The target was alpha-D-glucose-1-phosphate phosphatase YihX from Corynebacterium.

Target sequence: MKYLFDLYGVLLKTQTDQALRNLEEVLGCGPELWPVYWQFRGDFDAGRVSEEEYWELVRAKLDLPTFDVVKAIEVDYAGWLEEDPEMVERVKSIKPKGLLSNIPAGLARRVLEKHTWLQEFDSIAMSCDIGVEKPNSKAYEIALEMLGATPEETLFFDDNEANVNAARELGIQAVLFTGIEDLK

Starting minibinder sequence: SEDYDEYKKELDELFDDTLEAVKEKDKEKLKEVVKRLEELGEKYPGGVNREYRYLYRAAKELLEEFEV

Computed backbone of the complex, before any changes:
């Protein structure tokens, strides 16, 4: 059995409420940010748009005046850096293990620099590197090839239902991750 | 899959409708967006994802801000 892990919601934490409010403040907007943030995030994760392009798409869609893009990048990424220490410890003994993550390049660089335990993974498939994001079937095919695994011998953990369903359609043993107890 | 493509298309439409409701300050349109999101999640339970959850959360928070 070979393991494939999502990053966010499994090994790293997702944004806190404070992280959401911090980004809203930088942009000078409210909760209307989040539909737009996620609408364009897939293209950003896959490297189809740059950091500057992503934040201009967000600005233009929300009809905002210009804002400090450098600070928006910093504040955005800061909300995605905290690990889940229990899960990180739990997966250390698992081999072989791969990562499959939707993540933009600038954040990926920061995550890899901060979280050196990722170097223990047998494969690291990041959407910004492979040019395609989950739930696109190509993302899983590339991740499996990098791990040297067949779908049927692969156990995949992701907290996103669409990603789990897409993996199952390919014959992967996919688990909707809700917490460390799912990894017994 | 075709179900996911249909789900994604409807979700994208609801993203745009949410922004339009905010720009127009149209509380009733925002209530309709929330209702359609709930219907979408029931129709495609296997498609509910982080994008859906963030849009739903944002739509409900925005609706609460329309108290005046």
């Amino acid at each position: 059995m070979k393991y494939l892990f999502d990053l966010y919601g499994v090994l790293l934490k997702t944004q806190t409420d404070q992280a959401l409010r911090n980004l809203e403040e930088v942009l000078g907007c409210g909760p209307e940010l989040w539909p737009v943030y996620w609408q364009f995030r897939g293209d950003f994760d896959a490297g189809r748009v740059s950091e500057e392009e992503y934040w201009e798409l967000v600005r233009a869609k929300l009809d905002l005046p210009t804002f400090d893009v450098v600070k928006a990048i910093e504040v955005d990424y800061a909300g995605w850096l905290e690990e889940d220490p229990e899960m990180v410890e739990r997966v250390k003994s698992i081999k072989p293990k791969g990562l499959l993550s939707n993540i933009p390049a600038g954040l990926a660089r920061r995550v890899l620099e901060k979280h050196t335990w990722l170097q223990e993974f047998d494969s690291i498939a990041m959407s910004c590197d492979i040019g395609v994001e989950k739930p696109n079937s190509k993302a899983y095919e590339i991740a499996l090839e990098m791990l040297g695994a067949t779908p049927e011998e692969t156990l995949f953990f992701d907290d996103n239902e669409a990603n789990v369903n897409a993996a199952r359609e390919l014959g992967i043993q996919a688990v909707l991750f809700t917490g460390i107890e799912d990894l017994k | 899959s075709e179900d996911y493509d249909e789900y994604k298309k409807e979700l994208d439409e609801l993203f745009d409708d949410t922004l339009e409701a905010v720009k127009e300050k149209d509380k009733e349109k925002l209530k309709e967006v929330v209702k359609r999101l709930e219907e979408l999640g029931e129709k495609y339970p296997g498609g509910v994802n982080r994008e859906y959850r963030y849009l739903y959360r944002a739509a409900k928070e925005l609706l609460e801000e329309f108290e005046v």

All structures and outcomes described here were computed rather than measured, with each design judged at its predicted interface.

## Step 1: Position 49

According to the model, changing asparagine 49 to valine likely diminished binding. In a binder loop, Asn49 had only grazed the target's Asn160 and Ala162. The variant could not be placed reliably, so contacts did not explain the loss. The starting design remained the parent sequence, the best so far and the basis for the next step.

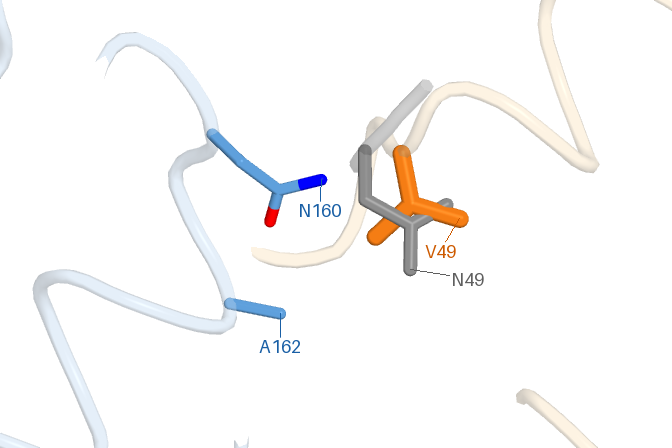
Asparagine 49 (gray) to valine (orange), with the target's Asn160 and Ala162 (blue). In every panel, a dashed line is a polar contact in that particular model; the description keeps to bonds found in a majority of the models.

## Step 2: Position 61

With glutamate 61 to arginine, the binder may well have bound the target more avidly. Both side chains reached from helix 3 to the target's Pro31, but arginine added a salt bridge to its Glu24. That pairing apparently outweighed the nearby positive charge of target Arg21 and some contacts lost elsewhere. Arg61 was carried forward.

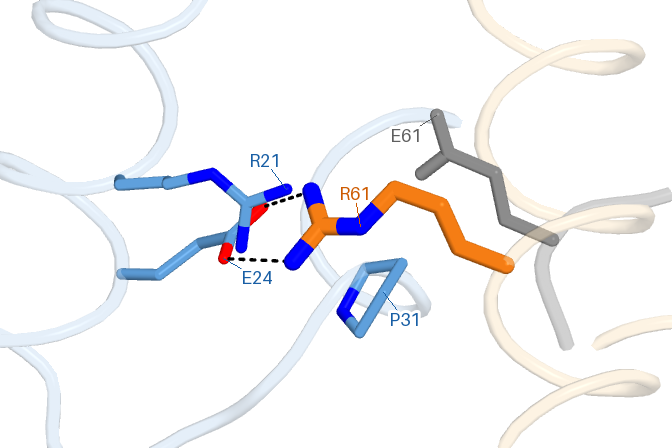
Glutamate 61 to arginine, with the target's Arg21, Glu24 and Pro31.

## Step 3: Position 51

Compared with the parent sequence, the binder carrying glutamate 51 to proline showed a large gain in predicted affinity. Glu51 had only brushed the target's Trp38, whereas proline packed against it, as binder Phe15 now did too. Proline is well tolerated near the start of a helix, here helix 3, and its nonpolar ring probably suited tryptophan better than an acid did. Pro51 was kept.

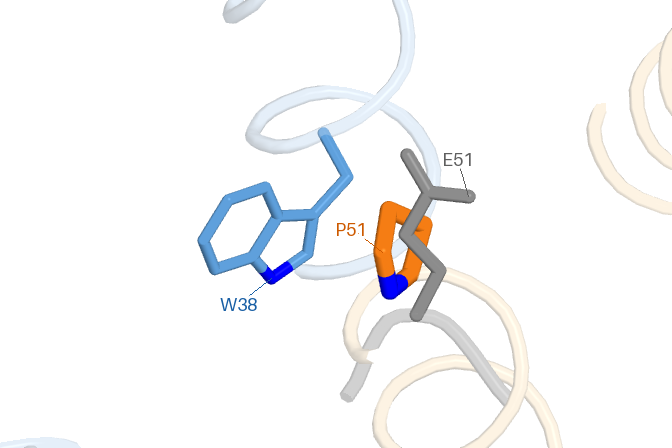
Glutamate 51 to proline, beside the target's Trp38.

## Step 4: Position 4

The model indicated that tyrosine 4 to glutamate likely diminished binding sharply. On helix 1, Tyr4 had rested against the target's Pro135 and Ala162, a nonpolar patch presumably better suited to an aromatic ring. Glutamate found no lasting partner, and binder Arg50 also lost its salt bridge to target Asp159. Tyr4 stayed.

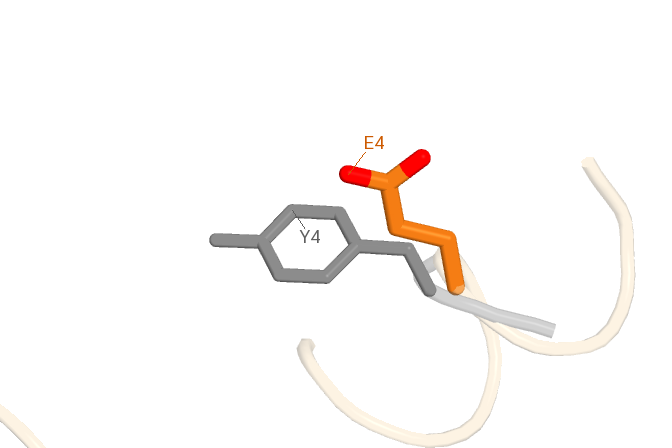
Tyrosine 4 to glutamate, with the old binder laid onto the new pose and no target residue close enough to draw.

## Step 5: Positions 15 and 51

With phenylalanine 15 to tyrosine and proline 51 to aspartate, the binder was expected to bind far less avidly. Phe15, on helix 1, had touched the target's Pro35, Trp38 and Gln39, but tyrosine held only Pro35, and binder Asp51 scarcely reached Trp38. The more polar pair probably covered the tryptophan poorly, though neither could be blamed alone. Both were dropped.

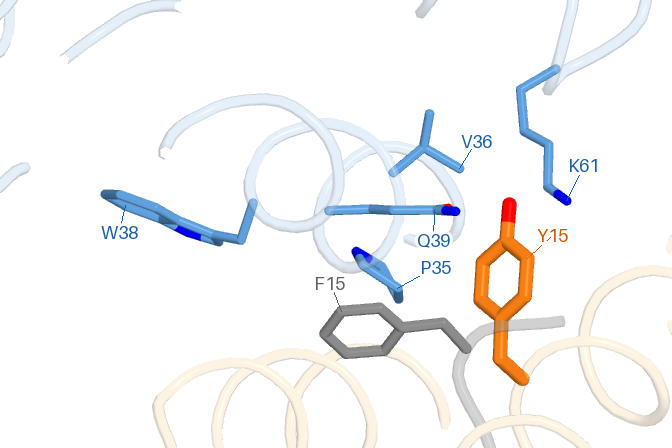
Phenylalanine 15 to tyrosine, with the target's Pro35, Val36, Trp38, Gln39 and Lys61.

## Step 6: Positions 55 and 57

Relative to the parent sequence, leucine 55 to isoleucine with arginine 57 to valine brought a large loss of computed affinity. Within helix 3, isoleucine preserved leucine's contact with target Pro35. The short, uncharged valine, however, lost arginine's salt bridge to target Asp17 and its packing on target Leu20, making it the likelier cause. Neither substitution was kept.

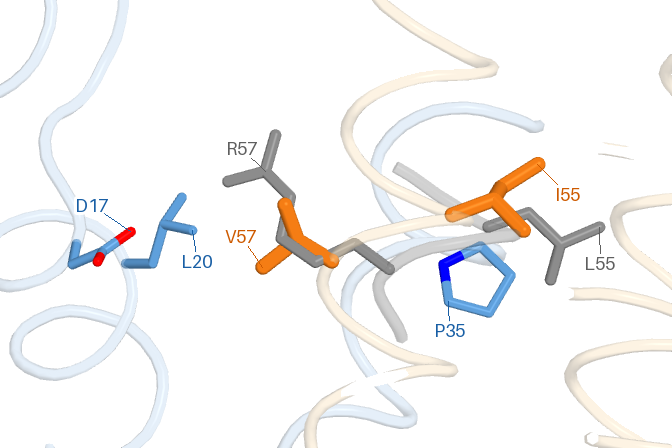
Leucine 55 to isoleucine and arginine 57 to valine, with the target's Asp17, Leu20 and Pro35.

## Step 7: Positions 54 and 65

By the model's account, tyrosine 54 to lysine with glutamate 65 to arginine likely weakened binding greatly. On helix 3, Tyr54 had hydrogen-bonded to the target's Gln15 and nestled among its Leu20, Trp34 and Trp38, while Glu65 had leaned on target Pro31. No dependable pose emerged for the variant. A charged lysine in that hydrophobic cluster was a plausible cause, but was not tested alone. The parent sequence stood.

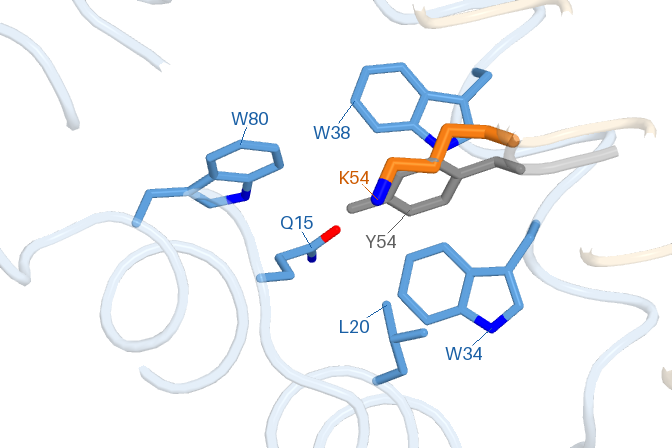
Tyrosine 54 to lysine, with the target's Gln15, Leu20, Trp34, Trp38 and Trp80.

## Step 8: Position 61

With arginine 61 to isoleucine, the binder was predicted to bind much less avidly. Arginine had paired with target Glu24 and lain against target Pro31. The variant's placement was uncertain, but isoleucine cannot form a salt bridge, which supported the inference that this position benefited from a long, positive side chain. Arg61 was retained.

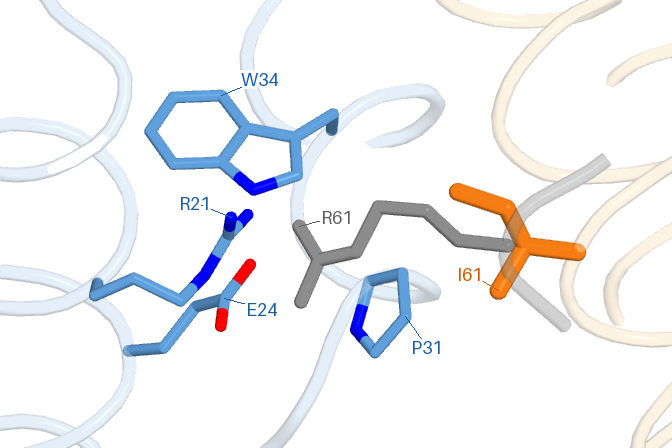
Arginine 61 to isoleucine, with the target's Arg21, Glu24, Pro31 and Trp34.

## Step 9: Positions 16 and 62

Against the parent sequence, the binder carrying aspartate 16 to leucine and leucine 62 to lysine showed a steep fall in modelled affinity. Asp16, on helix 1, had made a hydrogen bond to target Gln39 and a salt bridge to target Lys61, neither of which leucine could supply. On helix 3, Lys62 kept the contact with target Pro31 but lost that with target Glu32. Either substitution could have contributed, and both were discarded.

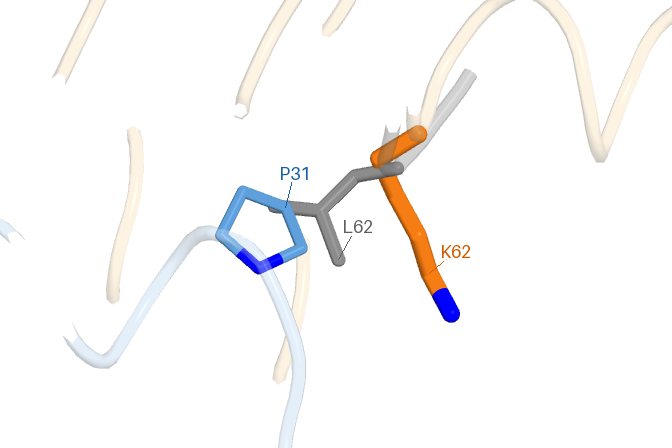
Leucine 62 to lysine near the target's Pro31, with the old binder laid onto the new pose.

## Step 10: Positions 46 and 50

The model suggested that glycine 46 to lysine with arginine 50 to leucine greatly diminished binding. Arg50, at the start of helix 3, had bonded to the target's Tyr8 backbone and Asp159 side chain while lying on its Trp38. Leucine offered only packing, against target Thr14, Trp38 and Trp80. In the loop, Lys46 traded glycine's backbone hydrogen bonds with target Ala162 and Asn165 for contact with target Leu176. The added packing apparently could not replace the polar bonds, and the pair was set aside.

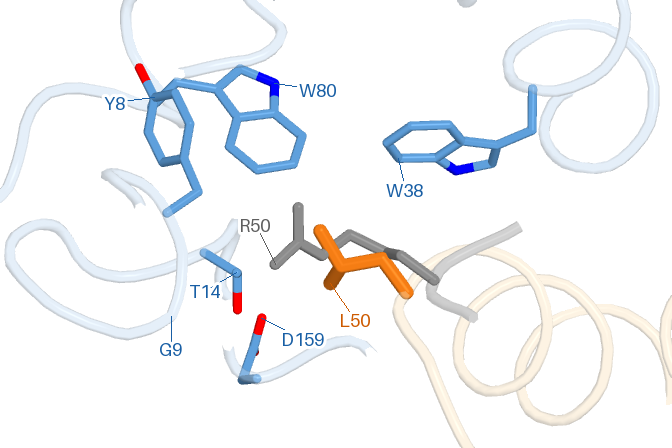
Arginine 50 to leucine, with target residues including Tyr8, Thr14, Trp38, Trp80 and Asp159.

## Step 11: Position 50

With arginine 50 to isoleucine alone, the binder was expected to bind far less avidly. Isoleucine still met the target's Trp38 but lost the bonds to its Tyr8 and Asp159. Together with the previous step, this suggested that arginine's charged, hydrogen-bonding tip was what mattered. Arg50 stayed.

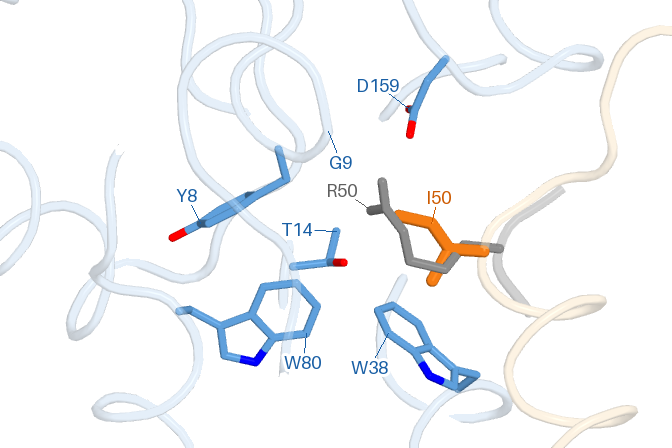
Arginine 50 to isoleucine, with target residues including Tyr8, Trp38 and Asp159.

## Step 12: Positions 46 and 47

Compared with the parent sequence, the binder carrying glycine 46 to asparagine and glycine 47 to valine gained predicted affinity. Asn46 gave up glycine's backbone bonds, but Val47 packed against the target's Ala162 and Asn165, where Gly47 had hardly made contact. New backbone hydrogen bonds joined binder Val48 to target Ala162 and binder Arg50 to target Asn160. Replacing two flexible glycines may have settled the loop into a better fit. Both substitutions were carried forward.

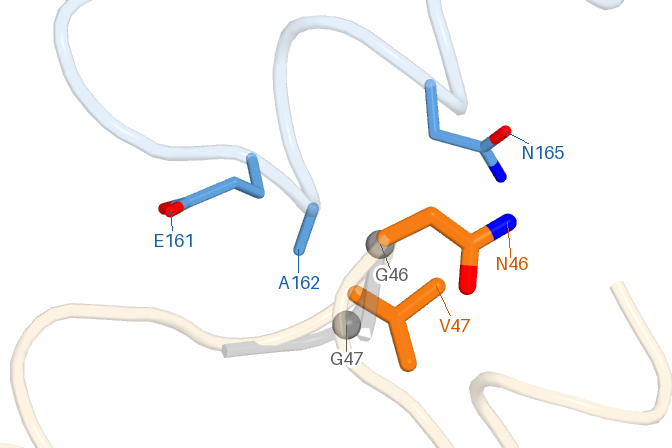
Glycine 46 to asparagine and glycine 47 to valine, with the target's Glu161, Ala162 and Asn165.

## Step 13: Position 19

From what the model said, leucine 19 to phenylalanine likely cut binding severely. On helix 1, leucine had touched the target's Val36 and Lys61, whereas phenylalanine met the target's Lys61 and Leu62. The larger, rigid ring perhaps could not occupy leucine's place beside Val36. Leu19 was retained.

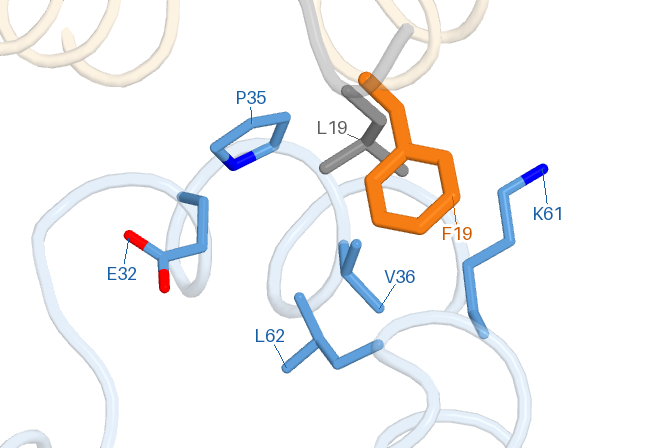
Leucine 19 to phenylalanine, with target residues including Val36, Lys61 and Leu62.

## Step 14: Positions 3 and 15

With aspartate 3 to glutamate and phenylalanine 15 to methionine, the binder was predicted to bind more avidly. Position 3, early in helix 1, made no persistent target contact in either form. Met15 held the target's Pro35 and Gln39 but released its Trp38, while binder Val48 gained packing on target Glu161. Flexible methionine may have fitted more easily, though the contacts did not clearly explain the gain. Both substitutions entered the parent sequence.

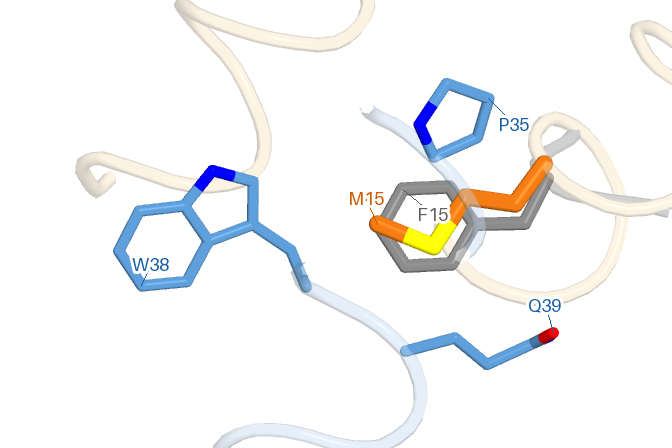
Phenylalanine 15 to methionine, with the target's Pro35, Trp38 and Gln39.

## Step 15: Positions 31 and 45

Relative to the parent sequence, lysine 31 to arginine with proline 45 to alanine left computed affinity about the same. Position 31, on helix 2, engaged the target neither before nor after, and loop position 45 only skimmed target Glu161 in both forms. Such peripheral sites probably had little influence, and the substitutions were not adopted.

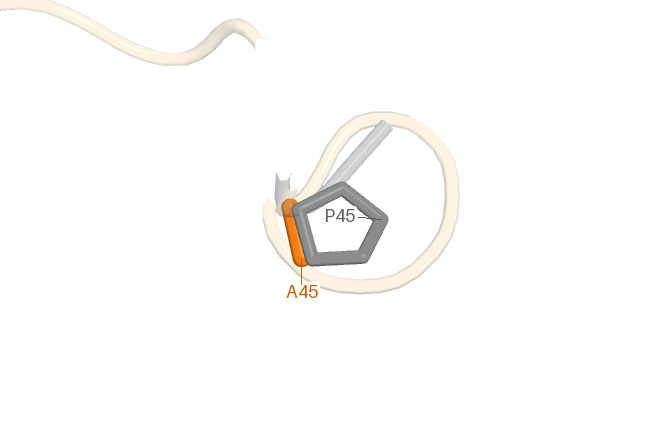
Proline 45 to alanine, with no target residue close enough to draw.

## Step 16: Positions 46 and 51

According to the model, reverting asparagine 46 to glycine and proline 51 to glutamate likely diminished binding greatly. Gly46 recovered a backbone bond to target Asn165, but binder Val47 and Val48 lost their packing on target Ala162 and Glu161. Glu51 still lay against target Trp38, hinting that mere contact there was not enough, although the two effects could not be separated. Neither reversion was kept.

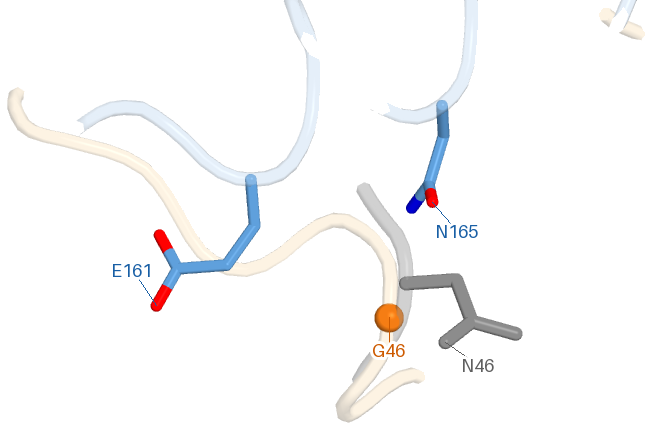
Asparagine 46 to glycine, with the target's Glu161 and Asn165.

## What the predictions favored

The best design came from step 14 and was predicted to bind far better than the start. It carried Glu3, Met15, Asn46, Val47, Pro51 and Arg61.

Final sequence: SEEYDEYKKELDELMDDTLEAVKEKDKEKLKEVVKRLEELGEKYPNVVNRPYRYLYRAAKRLLEEFEV

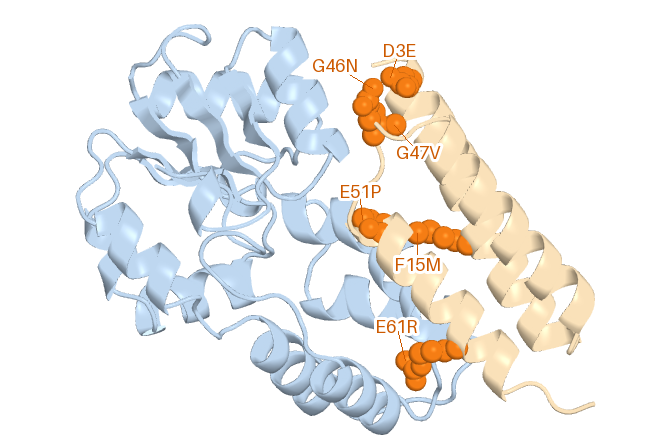
The final complex, with the target pale blue, the binder pale orange and the side chains that differ from the start as orange spheres.

The predictions favored a binder whose helix 3 covered the target's hydrophobic surface, with proline at 51 against Trp38 and tyrosine at 54 among Leu20, Trp34 and Trp38. Around these, arginines at binder positions 50, 57 and 61 paired with the target's Asp159, Asp17 and Glu24, respectively. Helix 1 did best with an aromatic ring at 4, methionine at 15 (tested only alongside Glu3), an acid at 16 and leucine at 19. In the loop, Asn46 with Val47 was preferred to two glycines, with the neighboring backbone bonded to the target's Asn160 to Ala162.

The changes to avoid, by these predictions, were trading salt bridges for hydrophobic side chains, placing charges at binder positions 4, 51 or 54, enlarging Leu19 to phenylalanine and replacing Asn49 with valine. The evidence for positions 16, 54 and 57 came only from paired substitutions and was therefore less certain.